# A minibinder at the surface of an 8-oxo-dGTP diphosphatase

Our target was an 8-oxo-dGTP diphosphatase from Paenibacillus: MIAYTICFIRRGSQILMLNRERASWMGCWNGIGGKLEPGETPRASMLRELREETGMKTDALRFKGLVTWRIDGAKYGGMYAYMAEADESRAYDTPVKTEEGILDWKETAWLLDPANMGIAANVKACLASILDDPACYDHRCIYEQGKLQAHHAVPIDASLEVDEPARSSYLAQALRSYPNLAEPSVQGASSP

We began with this 93-residue minibinder: SIDVAEVIERLKEVKGQAENAGKTELAEYLQQLVDVLENADKRSNAEVLDLLMEIAGKAYKAAGDYEPGLEVLAMVYDIIHEMLVQQMTGYKN

Co-folded model of the target and the binder:
Amino acid sequence: MIAYTICFIRRGSQILMLNRERASWMGCWNGIGGKLEPGETPRASMLRELREETGMKTDALRFKGLVTWRIDGAKYGGMYAYMAEADESRAYDTPVKTEEGILDWKETAWLLDPANMGIAANVKACLASILDDPACYDHRCIYEQGKLQAHHAVPIDASLEVDEPARSSYLAQALRSYPNLAEPSVQGASSP
Amino acid sequence: SIDVAEVIERLKEVKGQAENAGKTELAEYLQQLVDVLENADKRSNAEVLDLLMEIAGKAYKAAGDYEPGLEVLAMVYDIIHEMLVQQMTGYKN
Repeated sequence: MIAYTICFIRRGSQILMLNRERASWMGCWNGIGGKLEPGETPRASMLRELREETGMKTDALRFKGLVTWRIDGAKYGGMYAYMAEADESRAYDTPVKTEEGILDWKETAWLLDPANMGIAANVKACLASILDDPACYDHRCIYEQGKLQAHHAVPIDASLEVDEPARSSYLAQALRSYPNLAEPSVQGASSP
Repeated sequence: SIDVAEVIERLKEVKGQAENAGKTELAEYLQQLVDVLENADKRSNAEVLDLLMEIAGKAYKAAGDYEPGLEVLAMVYDIIHEMLVQQMTGYKN
């Protein structure tokens, strides 16, 4: 059950980020996006959110896969993940106050810095792959006790953006095989 | 989509029930949850999540098989899960 969209808009060395902290409480910097409306396709929803939140139009919206989660072994959800290249020849000055929060261009190097504490944990885990890996993944995020405990990128077919039956089948199988926290290790591991 | 004010009122109600049932430790944790939720706007989401998770875990153990306690704690966990989704998506309902 994937009910959200997220997009990372790149302009040169910068990514357009949204911080909903001031509009809706304390939050972190995250991508552009929102909740799917009834009957919307993922791409239509993402294009609508881009227009509503930023006013931007793009014909370069690229599907990058899914960011999914399991919370406390029971709650599942996810986002359709996209990337877009902004037209550098067009001015888009930030910061911008929107109804949802503050938009601001952030340096990609700052976003990817391991010491950065102002970025949503799932974004921190998957952003480099979304930006630079040509393949599509299901970025599986395991949350326990309020914290992101593990991230696993599972390759998926790009057709899962538009092929609803294939997507439904994939998600049903993914729920049965979602990684457990205790399962990265090899058996018989020596140990102190 | 979760009505936090409604959860606060239910917490206060179940706290009183727990006191009447002699479950003093549970009642104390339920009051602590009320305090965190009523003052959530004075803290970051990360701080609120940490407090809710810690106190709810203790309350859950203190509740044992006490069904009213378990019921209201499920509502608290629903709040926690919605806050996590808000962090992951940036979307607040």

On the target, the site included strands bearing Y4, W69, I71, K75 and Y143, a helical patch around S24 and W25, and the loop residue R20. The binder faced it with helix 3, helix 4 and the loop at its tail. Every structure and outcome here was computed, and none was measured.

## The tail loop and its neighboring helices

The first step, G90E+Y91F, ranked lower than the starting design. In the binder's tail, G90 had made a backbone hydrogen bond to target R20, while Y91 had rested against target Y4, G34 and K35. The variant could not be placed reliably, and neither mutation could be blamed alone. The starting sequence remained our working design.

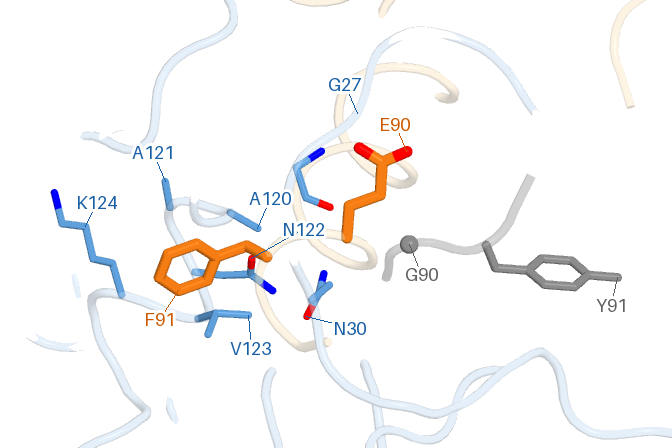
G90E+Y91F is overlaid on the earlier pose near target N30 and N122, with old side chains gray, new ones orange and target residues blue. Throughout, dashed lines are the polar contacts of just the one model drawn; some don't hold up in repeat predictions, and the text doesn't count them.

With M53K+Y91K, predicted affinity was lower. Binder M53, in helix 3, had touched target G146, and Y91 had lain beside target K35. Lysines may have been poor replacements at these packing positions, particularly near another positive charge, but there was no dependable pose to check.

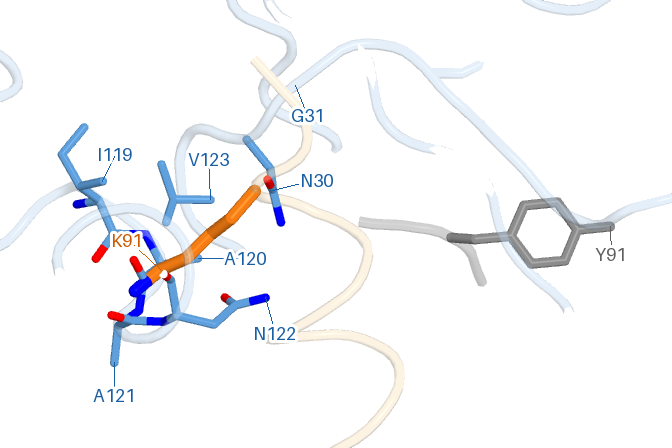
Y91K is laid onto the earlier pose near target N30, G31 and A120.

The next step, N45I, was disfavored by the calculation. This helix 3 asparagine had only grazed target W25, and the variant's placement was uncertain. So faint a contact did little to explain the result.

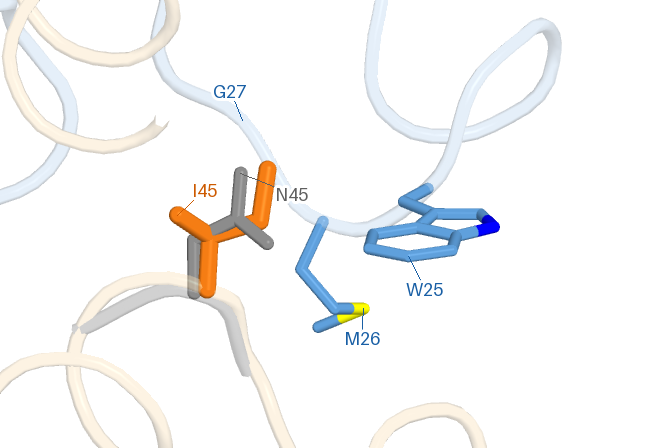
N45I appears on the earlier pose beside target W25, M26 and G27.

G90Q scored below the working design. Without a trustworthy pose, the fate of the backbone hydrogen bond to target R20 was unknown. Glycine permits backbone shapes that other residues resist, and a need for that freedom would fit both the glutamine and the earlier glutamate.

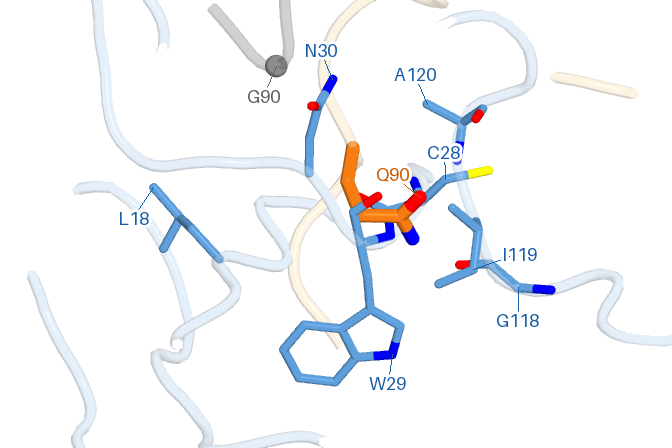
G90Q is superimposed on the earlier pose near target L18, W29 and N30.

For H81P+Y91V, the modelled interface deteriorated. Binder H81 had leaned on target K75 from helix 4, and Y91 had supplied packing in the tail. Proline could have disrupted the helix, and valine could have been too short, but no clear pose emerged to distinguish these possibilities.

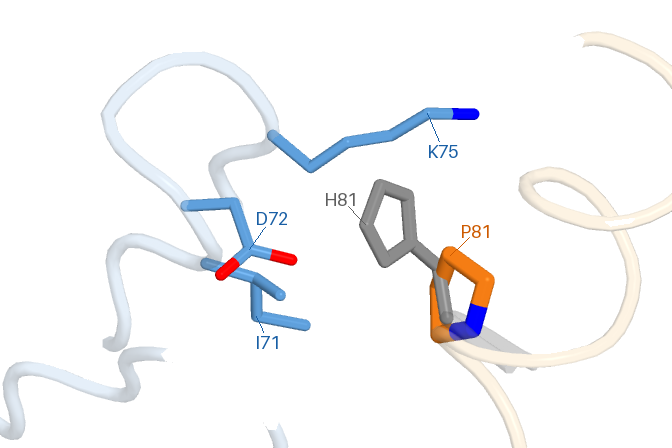
H81P is set on the earlier pose beside target I71, D72 and K75.

R43D+D78L ranked lower. The binder's loop residue R43 had no lasting target contact, whereas D78 in helix 4 had formed a salt bridge with target K75. Leucine could not supply that charge, a plausible cost, although the pose was unresolved and R43D may also have mattered.

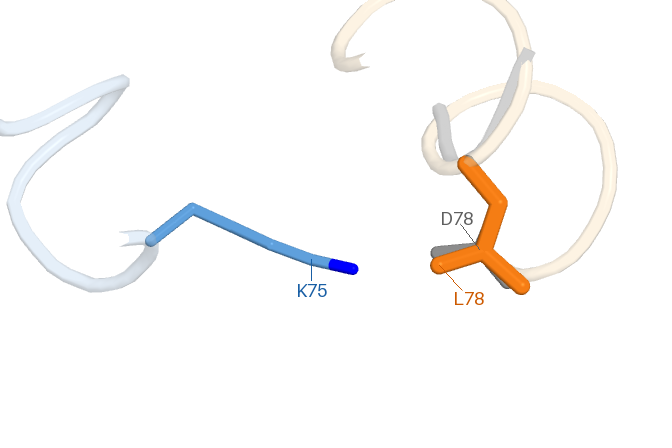
D78L is shown on the earlier pose with target K75.

Predicted affinity was lower with T89W, so the working design was still the starting sequence. Binder T89, just beyond helix 4, had nestled against target M79. Tryptophan may have been too bulky there, though its own contacts could not be established.

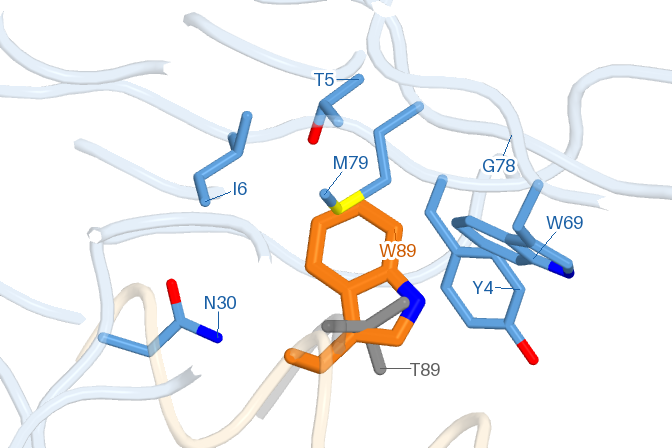
T89W is overlaid on the earlier pose among target Y4, I6, W69 and M79.

## The surfaces around target W69 and W25

A5E+L84F scored far above the starting sequence and became the working design. Position 5, in binder helix 1, made no persistent target contact before or after. In helix 4, L84 had packed against target I71 and Y143; phenylalanine kept both and also reached W69, suggesting that its broad ring suited this largely aromatic patch.

Elsewhere, binder M53 gained contact with target I71, and binder Y60 met target G73 and hydrogen-bonded to its backbone. Binder Q87 lost its backbone hydrogen bond to target N30.

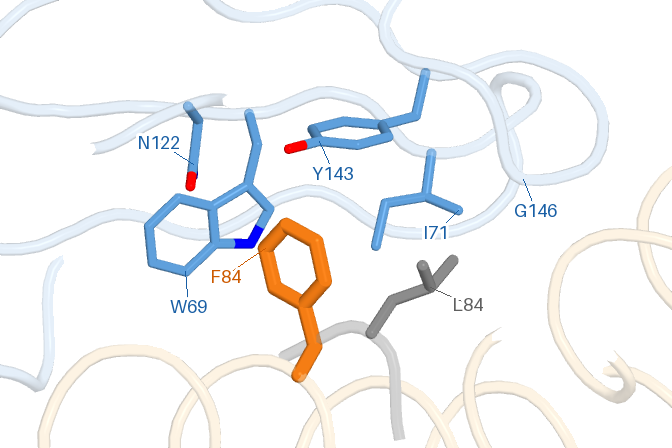
L84F is shown with target W69, I71 and Y143.

From this new working design, F84N+V85I ranked far lower. Binder F84 had covered target W69, I71 and Y143, with its neighbor V85 against target Y4 and W69. No reliable pose was found. Trading the ring for a small polar amide seemed a likely cost, though the extra bulk of isoleucine was never tested separately.

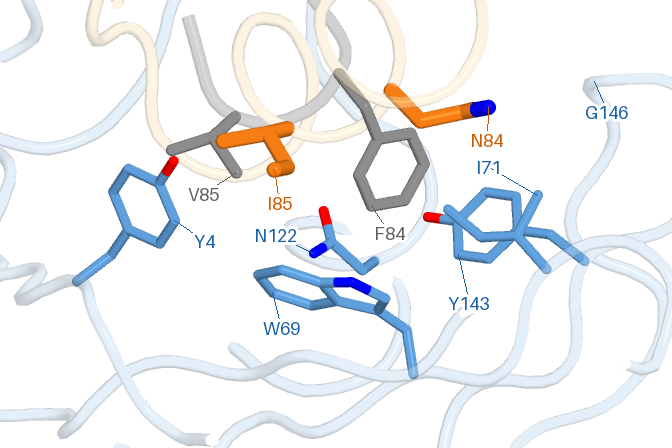
F84N+V85I appears among target Y4, W69, I71 and Y143.

The calculation strongly disfavored N45W+Y77G. In the working design, binder N45 lay against target S24 and W25 and hydrogen-bonded to S24. Binder Y77, in helix 4, spread across target I71, D72, A74 and K75, with a hydrogen bond to D72. Glycine removed that side chain, and tryptophan may have crowded the other patch, but the variant had no convincing placement and the two effects remained entangled.

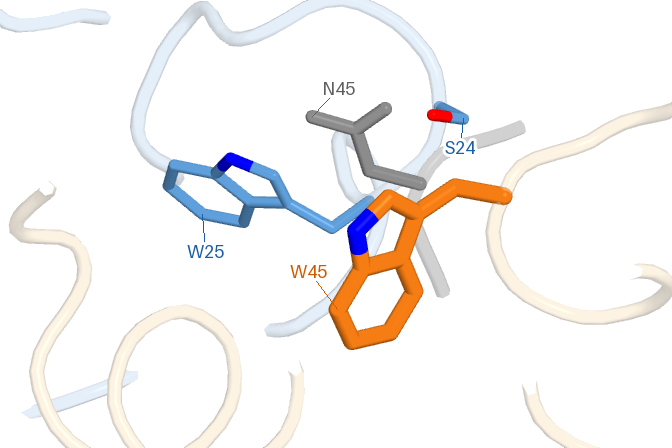
N45W is shown beside target S24 and W25.

With F84L, predicted affinity was much lower. Leucine still touched target I71 and Y143 but no longer reached W69. The contacts of binder M53 with target I71 and binder Y60 with target G73 also vanished, although binder M88 gained a backbone hydrogen bond to target N30. Because E5 stayed in place, this step isolated phenylalanine as the apparent source of the earlier gain, and F84 was retained.

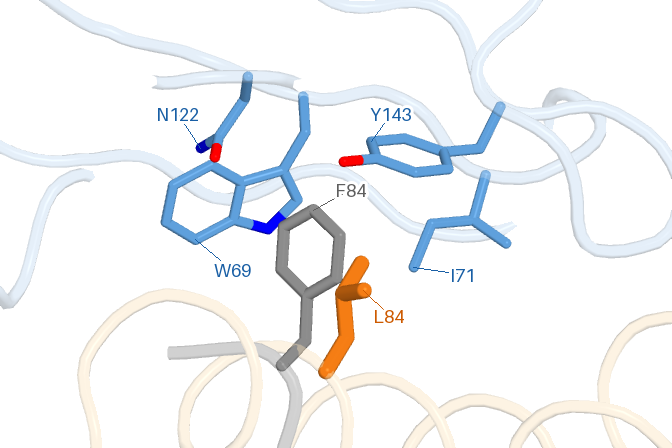
F84L appears with target W69, I71, N122 and Y143.

H81E was favored by the calculation and joined the working design. Like histidine, glutamate at this helix 4 position lay against target Y4, W69 and K75 and hydrogen-bonded to W69. It also formed a salt bridge with K75, which probably helped by adding charge complementarity without sacrificing packing. Meanwhile, binder Q86 gained a backbone hydrogen bond to target R20, and binder Y60 lost its contact with target D72 and its hydrogen bond to target G73.

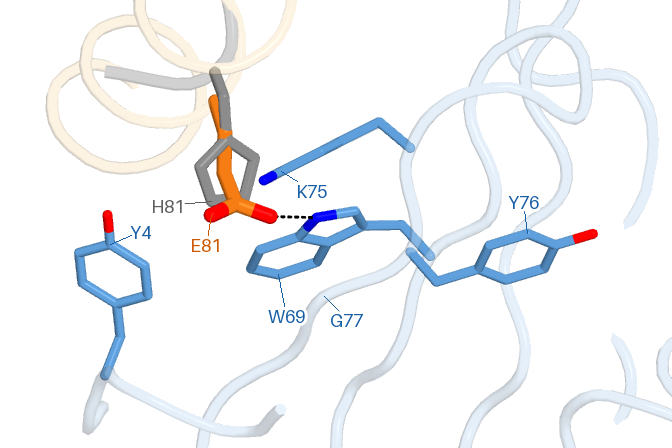
H81E is shown among target Y4, W69 and K75.

## From the target's S24 patch to its G33 strand

N45D left predicted affinity essentially unchanged and was not carried forward. Aspartate preserved the packing against target S24 and W25 and the backbone-to-backbone hydrogen bond with S24. A further hydrogen bond to S24, and contact between binder Q87 and target A120, brought no evident benefit. Alongside the isoleucine and tryptophan variants, this suggested a preference for a small polar residue, charged or not.

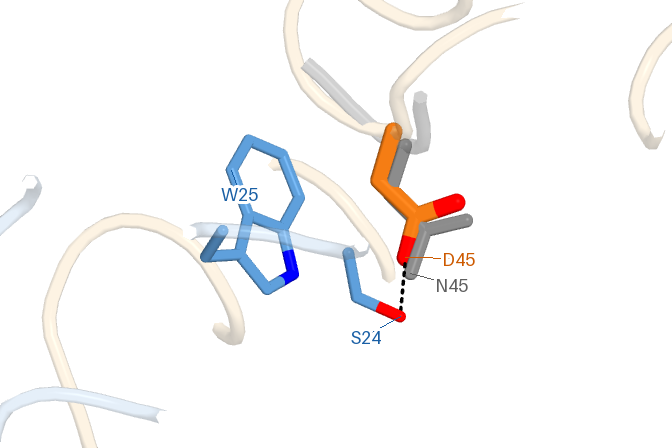
N45D appears next to target S24 and W25.

Y91M ranked about level with the working design, which kept its tyrosine. Methionine maintained the packing against target Y4, G34 and K35 and the backbone hydrogen bond to R20. It added a main-chain hydrogen bond with target G33, while binder E81 gained a hydrogen bond to target Y4. Apparently a long, flexible nonpolar side chain could stand in for the ring.

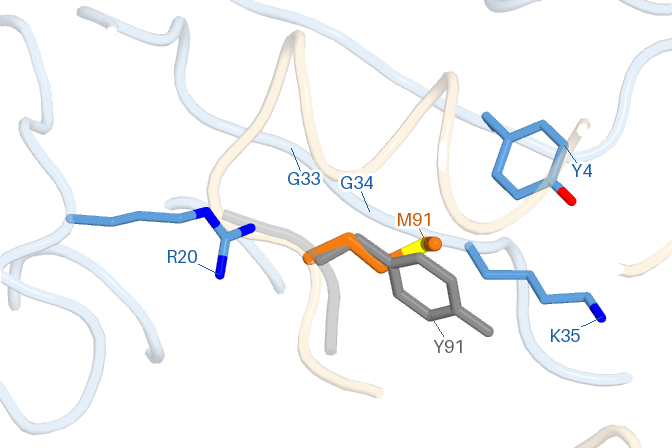
Y91M is shown with target Y4, R20, G33, G34 and K35.

With F84R, the modelled interface deteriorated sharply. Phenylalanine had by now rested on target W69 and Y143; arginine touched and hydrogen-bonded to Y143 but gave up W69. Binder M53 also lost target I71, and the backbone hydrogen bonds from binder N45 to target S24 and binder Y91 to target R20 disappeared. A new polar contact seemed a poor exchange for aromatic packing.

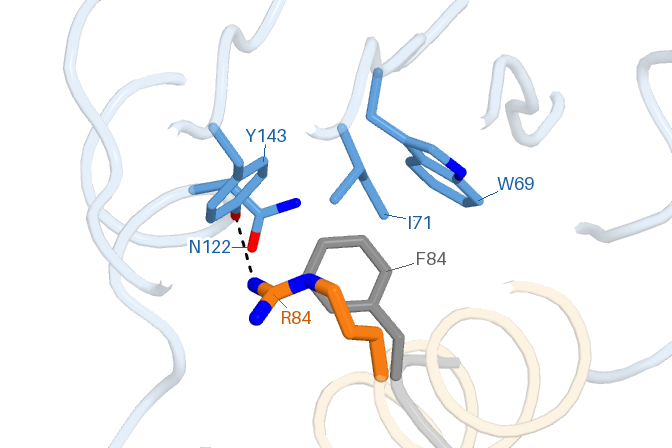
F84R appears among target W69, I71 and Y143.

T89Y+Y91E scored far below the working design. Binder T89 had by then sat against target I6 and G33, whereas tyrosine met Y4, G33, G34 and M79. Glutamate at 91 lost the old packing and backbone hydrogen bond, merely brushing target R20 and E100. Binder Q86 lost its hydrogen bond to target R20 and binder K92 left target E100, although binder Y60 regained its bond to target G73. Bulk at 89, charge at 91, or both may have unsettled the tail.

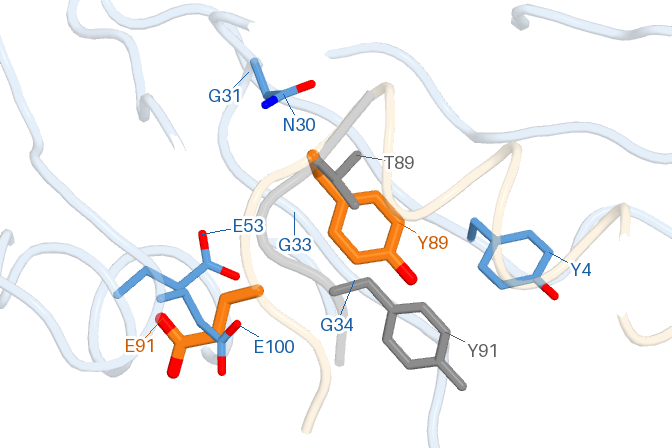
T89Y+Y91E is shown near target Y4, G33, G34 and E100.

## The whole interface

The best design overall carried A5E+H81E+L84F and ranked far higher than the start, with a confidently predicted interface.

Its sequence was: SIDVEEVIERLKEVKGQAENAGKTELAEYLQQLVDVLENADKRSNAEVLDLLMEIAGKAYKAAGDYEPGLEVLAMVYDIIEEMFVQQMTGYKN

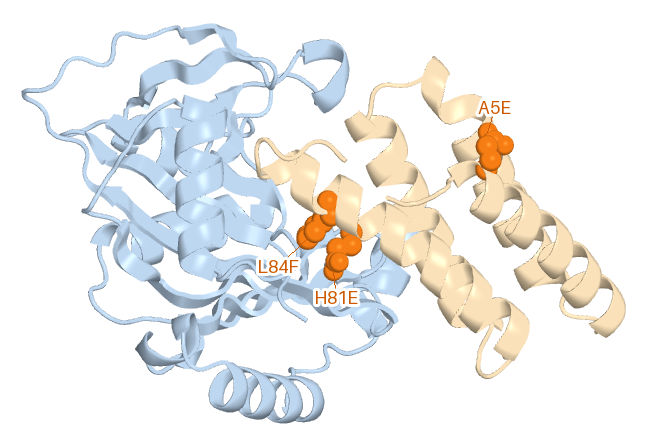
The final complex has the target in pale blue and the binder in pale orange, with the side chains of A5E, H81E and L84F as orange spheres.

So what did this target want from a binder? Most clearly, the predictions favored phenylalanine at binder position 84, against target W69 and Y143. They also favored glutamate at 81, which joined binder D78 in pairing with target K75. Binder M53, Y77, V85 and M88 supplied the surrounding aromatic and nonpolar packing, though none was tested alone.

At the target's S24 and W25 patch, the calculation accepted asparagine or aspartate at binder position 45. In the tail, it favored compact threonine at 89, glycine at 90, and tyrosine or methionine at 91. It argued against leucine or polar residues at 84 and bulky hydrophobic ones at 45 or 89. More tentatively, since these mutations came in pairs, it disfavored charge at 91, proline in helix 4, and the loss of binder Y77 or D78.